# Shaping a minibinder against a bacterial peptidase

The target was a bacterial peptidase, or possibly one domain of it. The binding site consisted mostly of loops and combined a cluster of charged side chains, a stretch of accessible backbone and a small hydrophobic patch.

Target sequence: MSPQGEEARPRATDIQREGSPVSSPATGLVVGTGAYVYDVVRPWGMLPPGHSFGLISHVAVDSADRVYFYQRKDPPILVFDREGNFLSGWGDGRLRDAHGIYVGPDDHLYVCNRDEHEVLELTPDGRIVLTLGQRGRPALQAPFNHPADVAVAANGDIYVADGYGNSAVHRFSAGGKHLGSWGMPGAARGQFTTPHGIWVDATDRVLVADRENNRVQLFSPEGDFYAEWSDLYHPMDIYVDPAGTVYVTDQIPRITMYSPDGRMLARGRPSAYGGHGVWGDSRGNLYLAEVNVNQVTKLARRPIA

Starting sequence of the 69-residue minibinder: MVKIFKFPADKDFDEIKKEILRALKKYGIDVDPSKLILSPNFQFIQKNMNLFYDDDKDQFVLTIFLEED

Predicted starting complex, target first:
């Protein structure tokens, strides 16, 4: 018996006393089933003194297992090593309304600056190399109106789930040429209601978390419908690992693991408020952005027995 | 031209709906009021406007697309 302080965060009444010490103990919780079993660690990520998290909308992990948080507070990009040590923060003043973040080829970042109606490609050190959409200028069923998420295919093509003000997916070349779009408001095949998460897997299937229609839809690169996966409740985000396992978070809250062909492999309820964003590291751990509580939860994967 | 209006969800949704309808009328946008049954996670899109509930900021967001004069 070795309880850690679950009440590490100051309560409002305690703040006026110069704050009680805050700690982030291992919770002792184990979640998941089958081959997908995890120890729950929250909050994860250690900031320097005098700093605090804002609303963390999404996370991404690069080829060196650096973990990026995208938040609605300056600095909007926070970077941590695999041990949770703070490395850097940047993007102040330019990245104002965090939503989706994706790590793509050459560890470039792709970010949705949602209320500015743009998607940016950034070098790992934060230099803007591509802008999609027109900052501050929403468009109707065209790039963009409050874009939610972004993913990049192996060939460099960029797919945007333009899902809050629009019901569309847009495809661009790596250089930013608009190649096509699909979708319209609704619940029929190929229609969307708040397409909130997107991923392009290794076989070039475009997976869309069609949040208010309680499904993930799968498409060709051109938007031809392949399949839908249901038995979800307001799916928020999709991550596909190198083995092809698909991870879907939803607003129950829970996380569901699917085989590439859509067979459910495992399910768990690791978060208090749902994984608004999810990504995995090279060791099979997962990171969940819990938007309503200003924190990231790490799911530390247990060895397969 | 584009107009964006934000309506915090800090009052009765029927009152918020009245504010939305007044904005639409001011800019001459016809909408069937029976299609604006406001709820959390709401989304409605038509040719000259869209309206959605922004659950991240607990507000409704109306975008009106106006023709140039």
């Amino acid at each position: 018996m070795s309880p850690q302080g679950e009440e590490a965060r100051p309560r409002a009444t305690d703040i006026q006393r110069e704050g009680s010490p805050v700690s982030s103990p291992a919770t002792g919780l184990v979640v998941g089933t089958g081959a997908y079993v995890y120890d729950v660690v929250r909050p994860w990520g250690m900031l320097p003194p005098g700093h605090s998290f804002g609303l963390i909308s999404h996370v991404a992990v690069d080829s060196a297992d650096r973990v990026y948080f995208y938040q609605r507070k300056d600095p909007p990009i926070l970077v941590f090593d695999r041990e949770g040590n703070f490395l850097s923060g940047w993007g102040d003043g330019r990245l104002r309304d965090a939503h989706g973040i994706y790590v793509g080829p050459d560890d470039h970042l792709y970010v949705c600056n949602r209320d500015e109606h743009e998607v940016l490609e950034l070098t790992p050190d934060g230099r803007i190399v591509l802008t999609l959409g027109q900052r501050g200028r929403p468009a109707l069923q065209a790039p963009f109106n409050h874009p939610a998420d972004v993913a990049v295919a192996a060939n460099g093509d960029i797919y945007v789930a333009d899902g809050y003000g629009n019901s569309a997916v847009h495809r661009f070349s790596a250089g930013g040429k608009h190649l096509g779009s699909w979708g319209m408001p609704g619940a029929a095949r190929g229609q969307f209601t708040t397409p909130h998460g997107i991923w392009v897997d290794a076989t070039d299937r475009v997976l869309v978390a069609d949040r208010e229609n309680n499904r993930v839809q799968l498409f060709s690169p051109e938007g031809d419908f392949y399949a839908e996966w249901s038995d979800l409740y307001h799916p928020m985000d999709i991550y596909v690992d190198p083995a092809g396992t698909v991870y879907v978070t939803d607003q129950i809250p829970r996380i569901t693991m699917y085989s590439p062909d859509g067979r459910m492999l495992a399910r768990g309820r690791p978060s208090a408020y749902g994984g608004h964003g999810v990504w995995g590291d090279s060791r099979g751990n997962l990171y969940l952005a819990e938007v309503n509580v200003n924190q990231v939860t790490k799911l530390a994967r247990r060895p397969i027995a | 031209m584009v107009k964006i209006f934000k309506f915090p969800a800090d009052k009765d949704f029927d009152e918020i709906k009245k504010e939305i309808l007044r904005a639409l009328k001011k800019y001459g946008i016809d909408v069937d009021p029976s299609k604006l049954i406001l709820s959390p996670n709401f989304q409605f899109i038509q040719k000259n406007m869209n309206l959605f509930y922004d659950d991240d900021k607990d507000q409704f967001v109306l975008t009106i697309f106006l023709e140039e004069d």

Every structure described here was modelled, and every binding outcome is a prediction drawn from those models, with nothing measured. Each design added substitutions to the working design, meaning the best one up to that point.

## The strands facing the target's Y164 loop

The first design combined Q43D and F52V in the binder, and computed binding went down sharply. Q43 had formed hydrogen bonds with the target's S167 and the backbone of G163, Y164 and N166, while F52 had rested against H146, Y164 and G165. The altered binder could not be placed reliably. Both new side chains were smaller and may have fallen short of those partners, but their effects could not be separated.

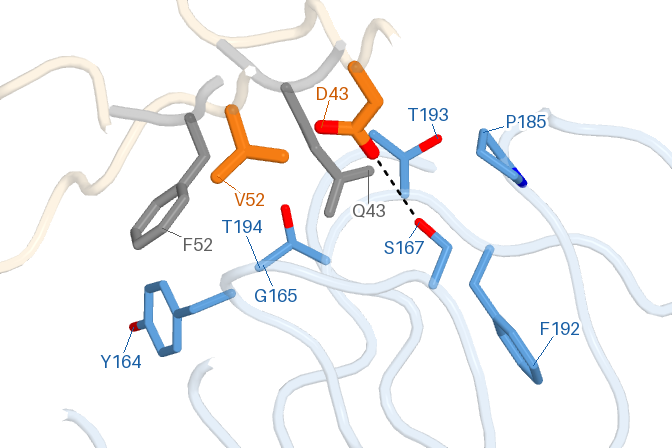
Q43D and F52V, with old side chains in gray, new ones in orange, and target residues including Y164, G165 and S167 in blue. In every panel, a dashed line is a polar contact in that particular model; a bond that most other predictions lack is treated as absent in the text.

On its own, N50K was predicted to weaken binding. Lysine kept asparagine's contacts with the target's G165 but lost the hydrogen bond to N145, and the binder's Q43 lost its bonds to the target backbone. The longer side chain may have disturbed how the neighbouring strand met the loop.

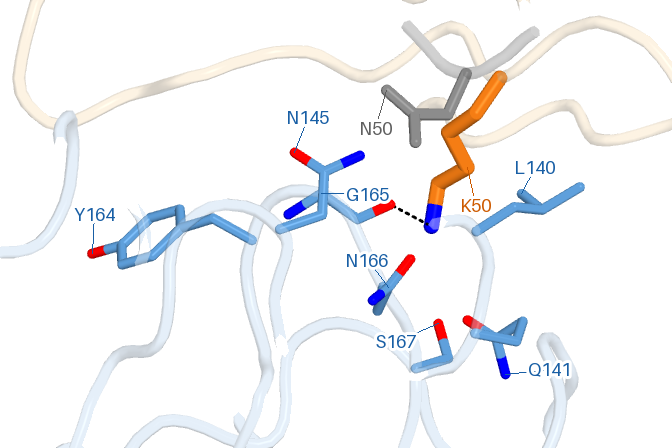
N50K beside the target's N145, Y164, G165 and N166.

Pairing F52M with T63N left computed binding about the same. Methionine still lay against the target's H146 and Y164, though not G165, and N63 kept threonine's contact with P138 while adding a hydrogen bond to N145. Elsewhere, the binder's D55 lost its salt bridge to R211. Gains and losses may have cancelled, and the starting sequence remained the working design.

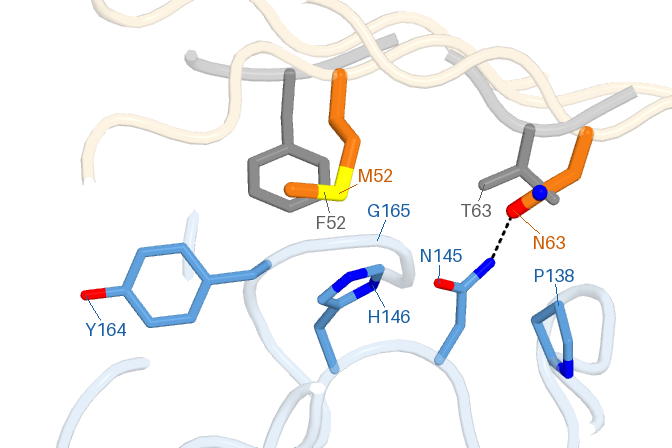
F52M and T63N with the target's P138, N145, H146 and Y164.

Q43L together with D55A was expected to reduce affinity. Leucine's side chain could not supply glutamine's hydrogen bonds to the target's Y164 loop, and alanine could not pair with R211. Either loss might have mattered, but there was no dependable model of the complex to inspect.

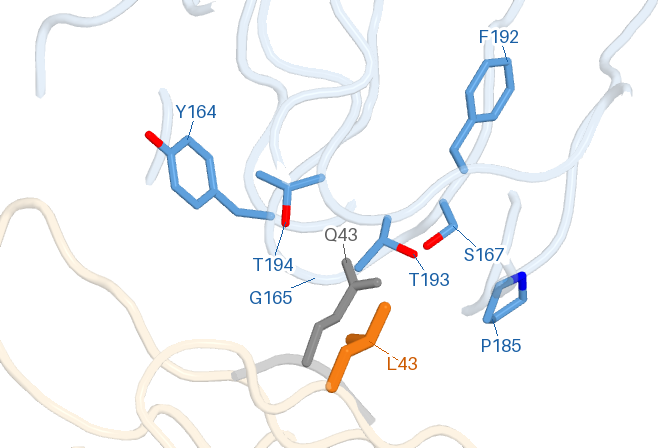
Q43L near the target's Y164, S167 and T193.

## Around the target's arginines and H146

The single substitution D54S was predicted to be harmful. The binder's D54 had formed a salt bridge with the target's R114 while sitting close to the negatively charged D115. The serine variant's position on the target was uncertain, but the result suggested that attraction to R114 was worth more than any relief from repulsion by D115.

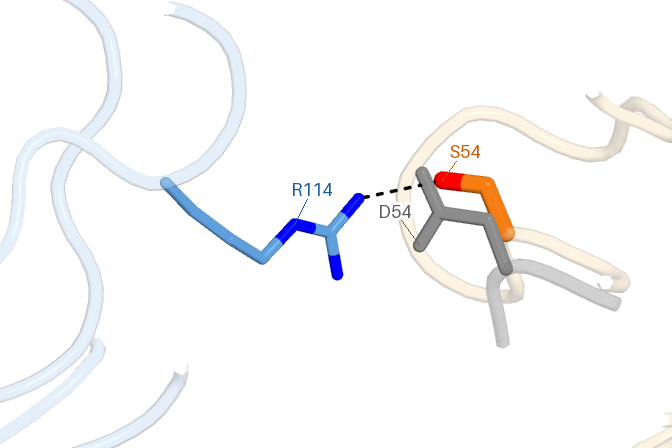
D54S next to the target's R114.

With N41L and F52I, computed binding fell steeply. The binder's N41 had hydrogen-bonded to the target's R211 and touched E212, and F52 had covered the surface around H146. No clear binding arrangement emerged. Losing a polar partner for R211 and exchanging a flat ring for a branched chain were both plausible causes.

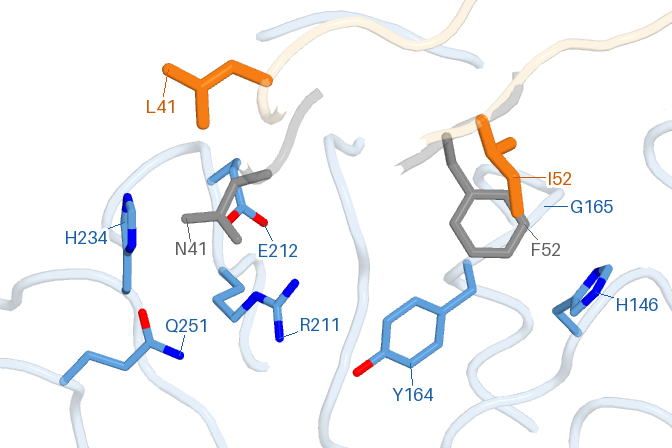
N41L and F52I with the target's H146, Y164, R211 and E212.

N41K alone was predicted to be harmless, though it offered no gain and was not kept. Lysine stayed against the target's E212 but gave up the hydrogen bond to R211, and the binder's Q43 lost its bond to G163. The link from position 41 to R211 therefore looked dispensable.

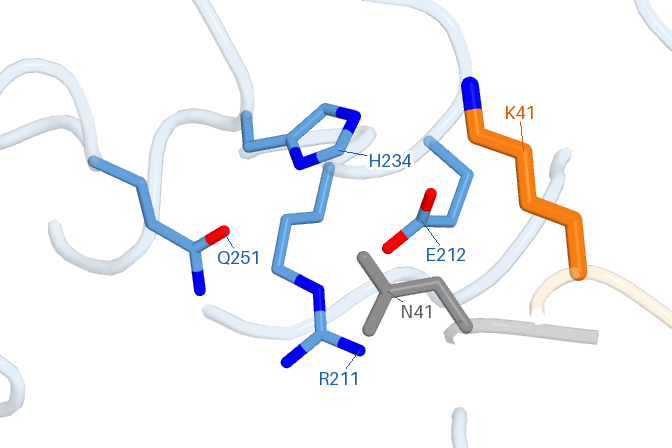
N41K beside the target's R211 and E212.

A design carrying N41D and D56E showed essentially no change in computed binding. The binder's D56 had formed salt bridges with the target's R72 and R114 and a hydrogen bond with H99. Glutamate, one carbon longer, preserved these and also hydrogen-bonded to Y164 and H276. Meanwhile, D41 lost the bond to R211 and put a negative charge near E212, possibly offsetting a benefit at position 56. The pair was set aside.

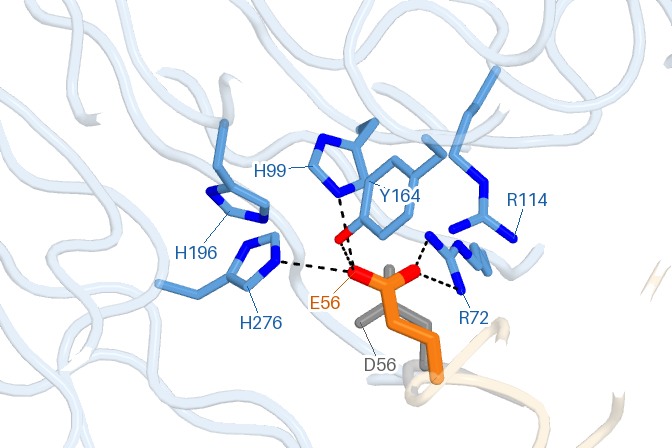
D56E among the target's R72, H99, R114, Y164 and H276.

F52L, made by itself, was predicted to weaken binding. The new contacts could not be established, but this design isolated position 52 and showed that hydrophobicity alone was not enough. A flat ring probably fitted the target's H146, Y164 and G165 better than branched leucine did. Flexible methionine, tolerated earlier alongside T63N, may have adapted more easily.

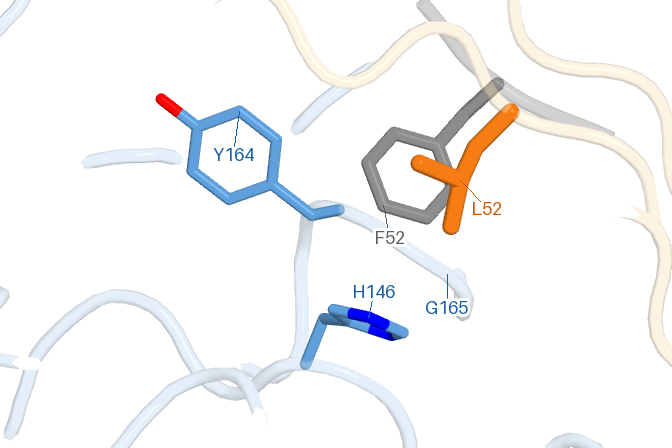
F52L facing the target's H146, Y164 and G165.

## The Y164 loop and the hydrophobic patch

Q43R and D56E came next, and computed binding went up sharply. R43 kept a hydrogen bond to the target's Y164 backbone and exchanged glutamine's other partners for T194, despite lying near the positive R211. E56 again added bonds to Y164 and H276, and here it also leaned against Y164. The binder's I45 shifted from N166 toward L140 and Q141.

Because D56E had previously been paired with a different substitution, neither change could take sole credit. Both entered the working design.

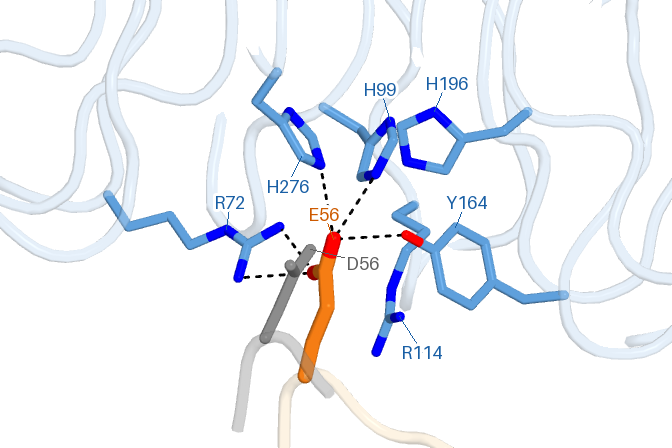
D56E with the target's R72, H99, R114, Y164 and H276 around it.

The combination of I45R and Q46I was expected to reduce affinity greatly. Arginine retained isoleucine's contacts with the target's L140 and Q141 but lost P185, and the binder's E56 no longer nestled against Y164. Position 46 only grazed L140 before and after. A charge may have suited this largely nonpolar spot poorly, although an effect of Q46I on the binder's strand could not be excluded.

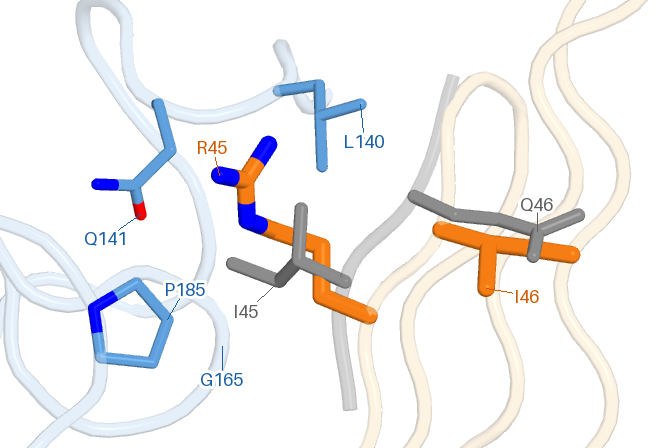
I45R and Q46I near the target's L140, Q141 and P185.

Introducing F52D with F65Y was predicted to be very harmful. The binder's F65 had lain across the target's hydrophobic P138, A139 and L140, and tyrosine added a polar hydroxyl to that ring. Aspartate replaced the ring at position 52 with a small charged group that would be costly to bury. Either could have contributed, and the modelled complex was too uncertain to say more.

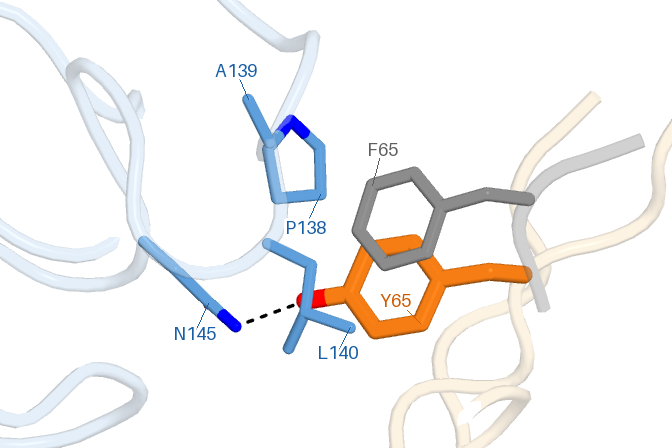
F65Y beside the target's P138, A139, L140 and N145.

I37N plus R43K was predicted to strengthen binding. Lysine gave up arginine's bond to the target's T194 but hydrogen-bonded to S167 and the backbone of G163, Y164, N166 and T193, and it was no longer close to R211. The binder's I45 also regained contact with N166.

Backbone carbonyl oxygens make good partners for lysine's compact charged tip, which offered a likely explanation. Position 37 had no persistent target contact in either form, though an indirect contribution remained possible. Both substitutions were carried forward.

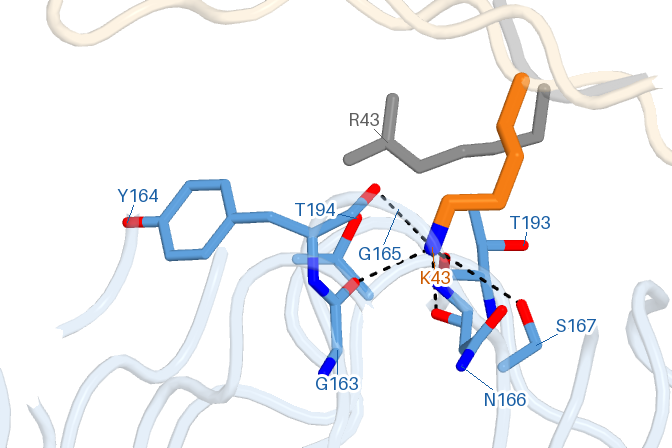
R43K among the target's G163, Y164, N166, S167 and T193.

## Beside the target's G165 and N145

Computed binding dropped a long way when N50W was combined with D54A. In the working design, N50 had sat against the target's G165 and hydrogen-bonded to its backbone, while D54 had paired with R114. No trustworthy placement was found for the variant. Tryptophan may have been too bulky, and alanine removed the same charge as the earlier D54S.

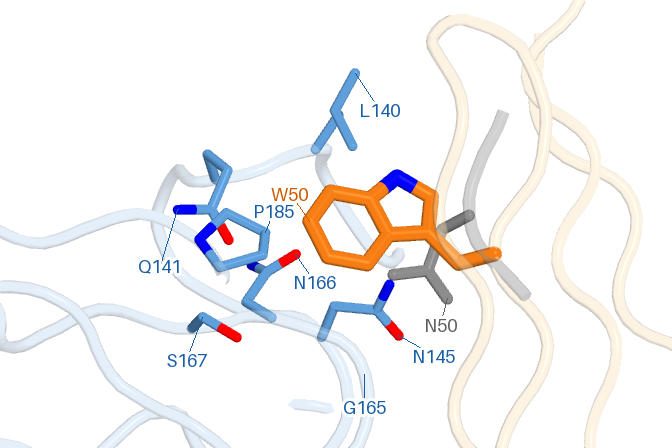
N50W near the target's L140, N145, G165 and N166.

N50T alone was expected to enhance affinity. Threonine stayed against the target's G165 and traded the backbone hydrogen bond there for one to N145, a partner that N50 had engaged at the start but no longer did. The binder's T63 also regained contact with P138. Being compact and well suited to strands, threonine may have fitted where long side chains did not. It joined the working design.

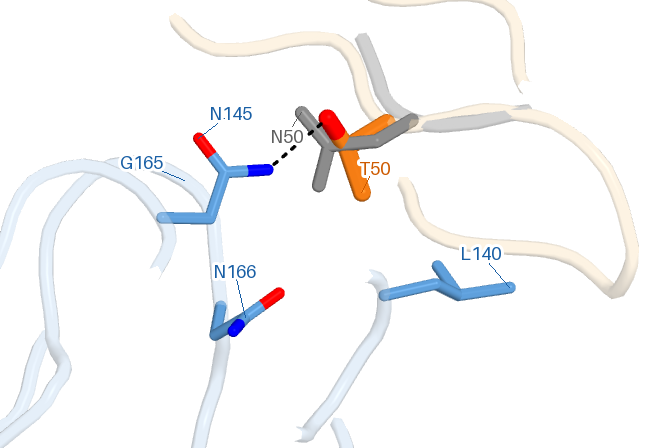
N50T with the target's L140, N145, G165 and N166.

## The binder's fourth strand

D58N and I64L together made no appreciable difference to predicted binding. Neither binder position touched the target consistently before or after, which fitted the neutral result. The working design stayed as it was.

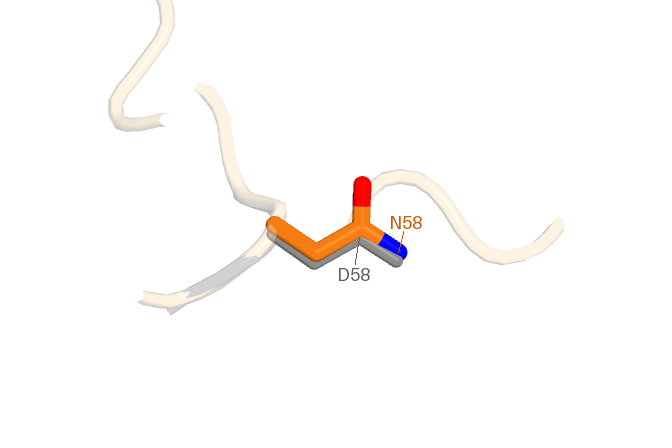
D58N, with no target residue close enough to be drawn.

## What this target wants from a binder

The best design overall carried I37N, Q43K, N50T and D56E relative to the start, and its computed binding was far stronger.

Final sequence: MVKIFKFPADKDFDEIKKEILRALKKYGIDVDPSKLNLSPNFKFIQKNMTLFYDDEKDQFVLTIFLEED

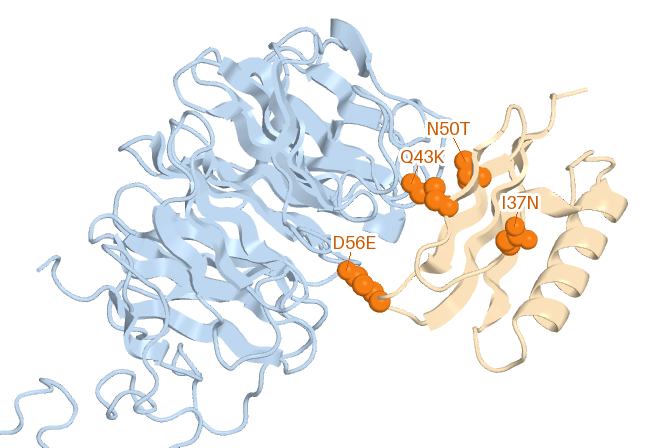
The whole final complex, with the target in pale blue, the binder in pale orange and side chains that differ from the start as orange spheres.

At the target's Y164 loop, the predictions favored a long hydrogen-bond donor at binder position 43, with lysine in the best design. They also favored a small polar residue at 50, preferably threonine, and phenylalanine at 52 against H146, Y164 and G165.

Opposite the target's arginines, the favored binder was acidic: D54 paired with R114, D55 with R211, and E56 with R72 and R114 while reaching H99, Y164 and H276. It also kept hydrophobic side chains, with I45 against the target's P185 and F65 over P138, A139 and L140. The evidence was most direct for binder positions 50, 52 and 54, since the other positions in this pattern changed only in pairs.

The predictions argued against lysine at 50, leucine at 52 and removing the charge at 54. Less directly, paired substitutions cautioned against an acidic or nonpolar residue at 43, arginine at 45, tryptophan at 50, and branched or charged replacements for the ring at 52.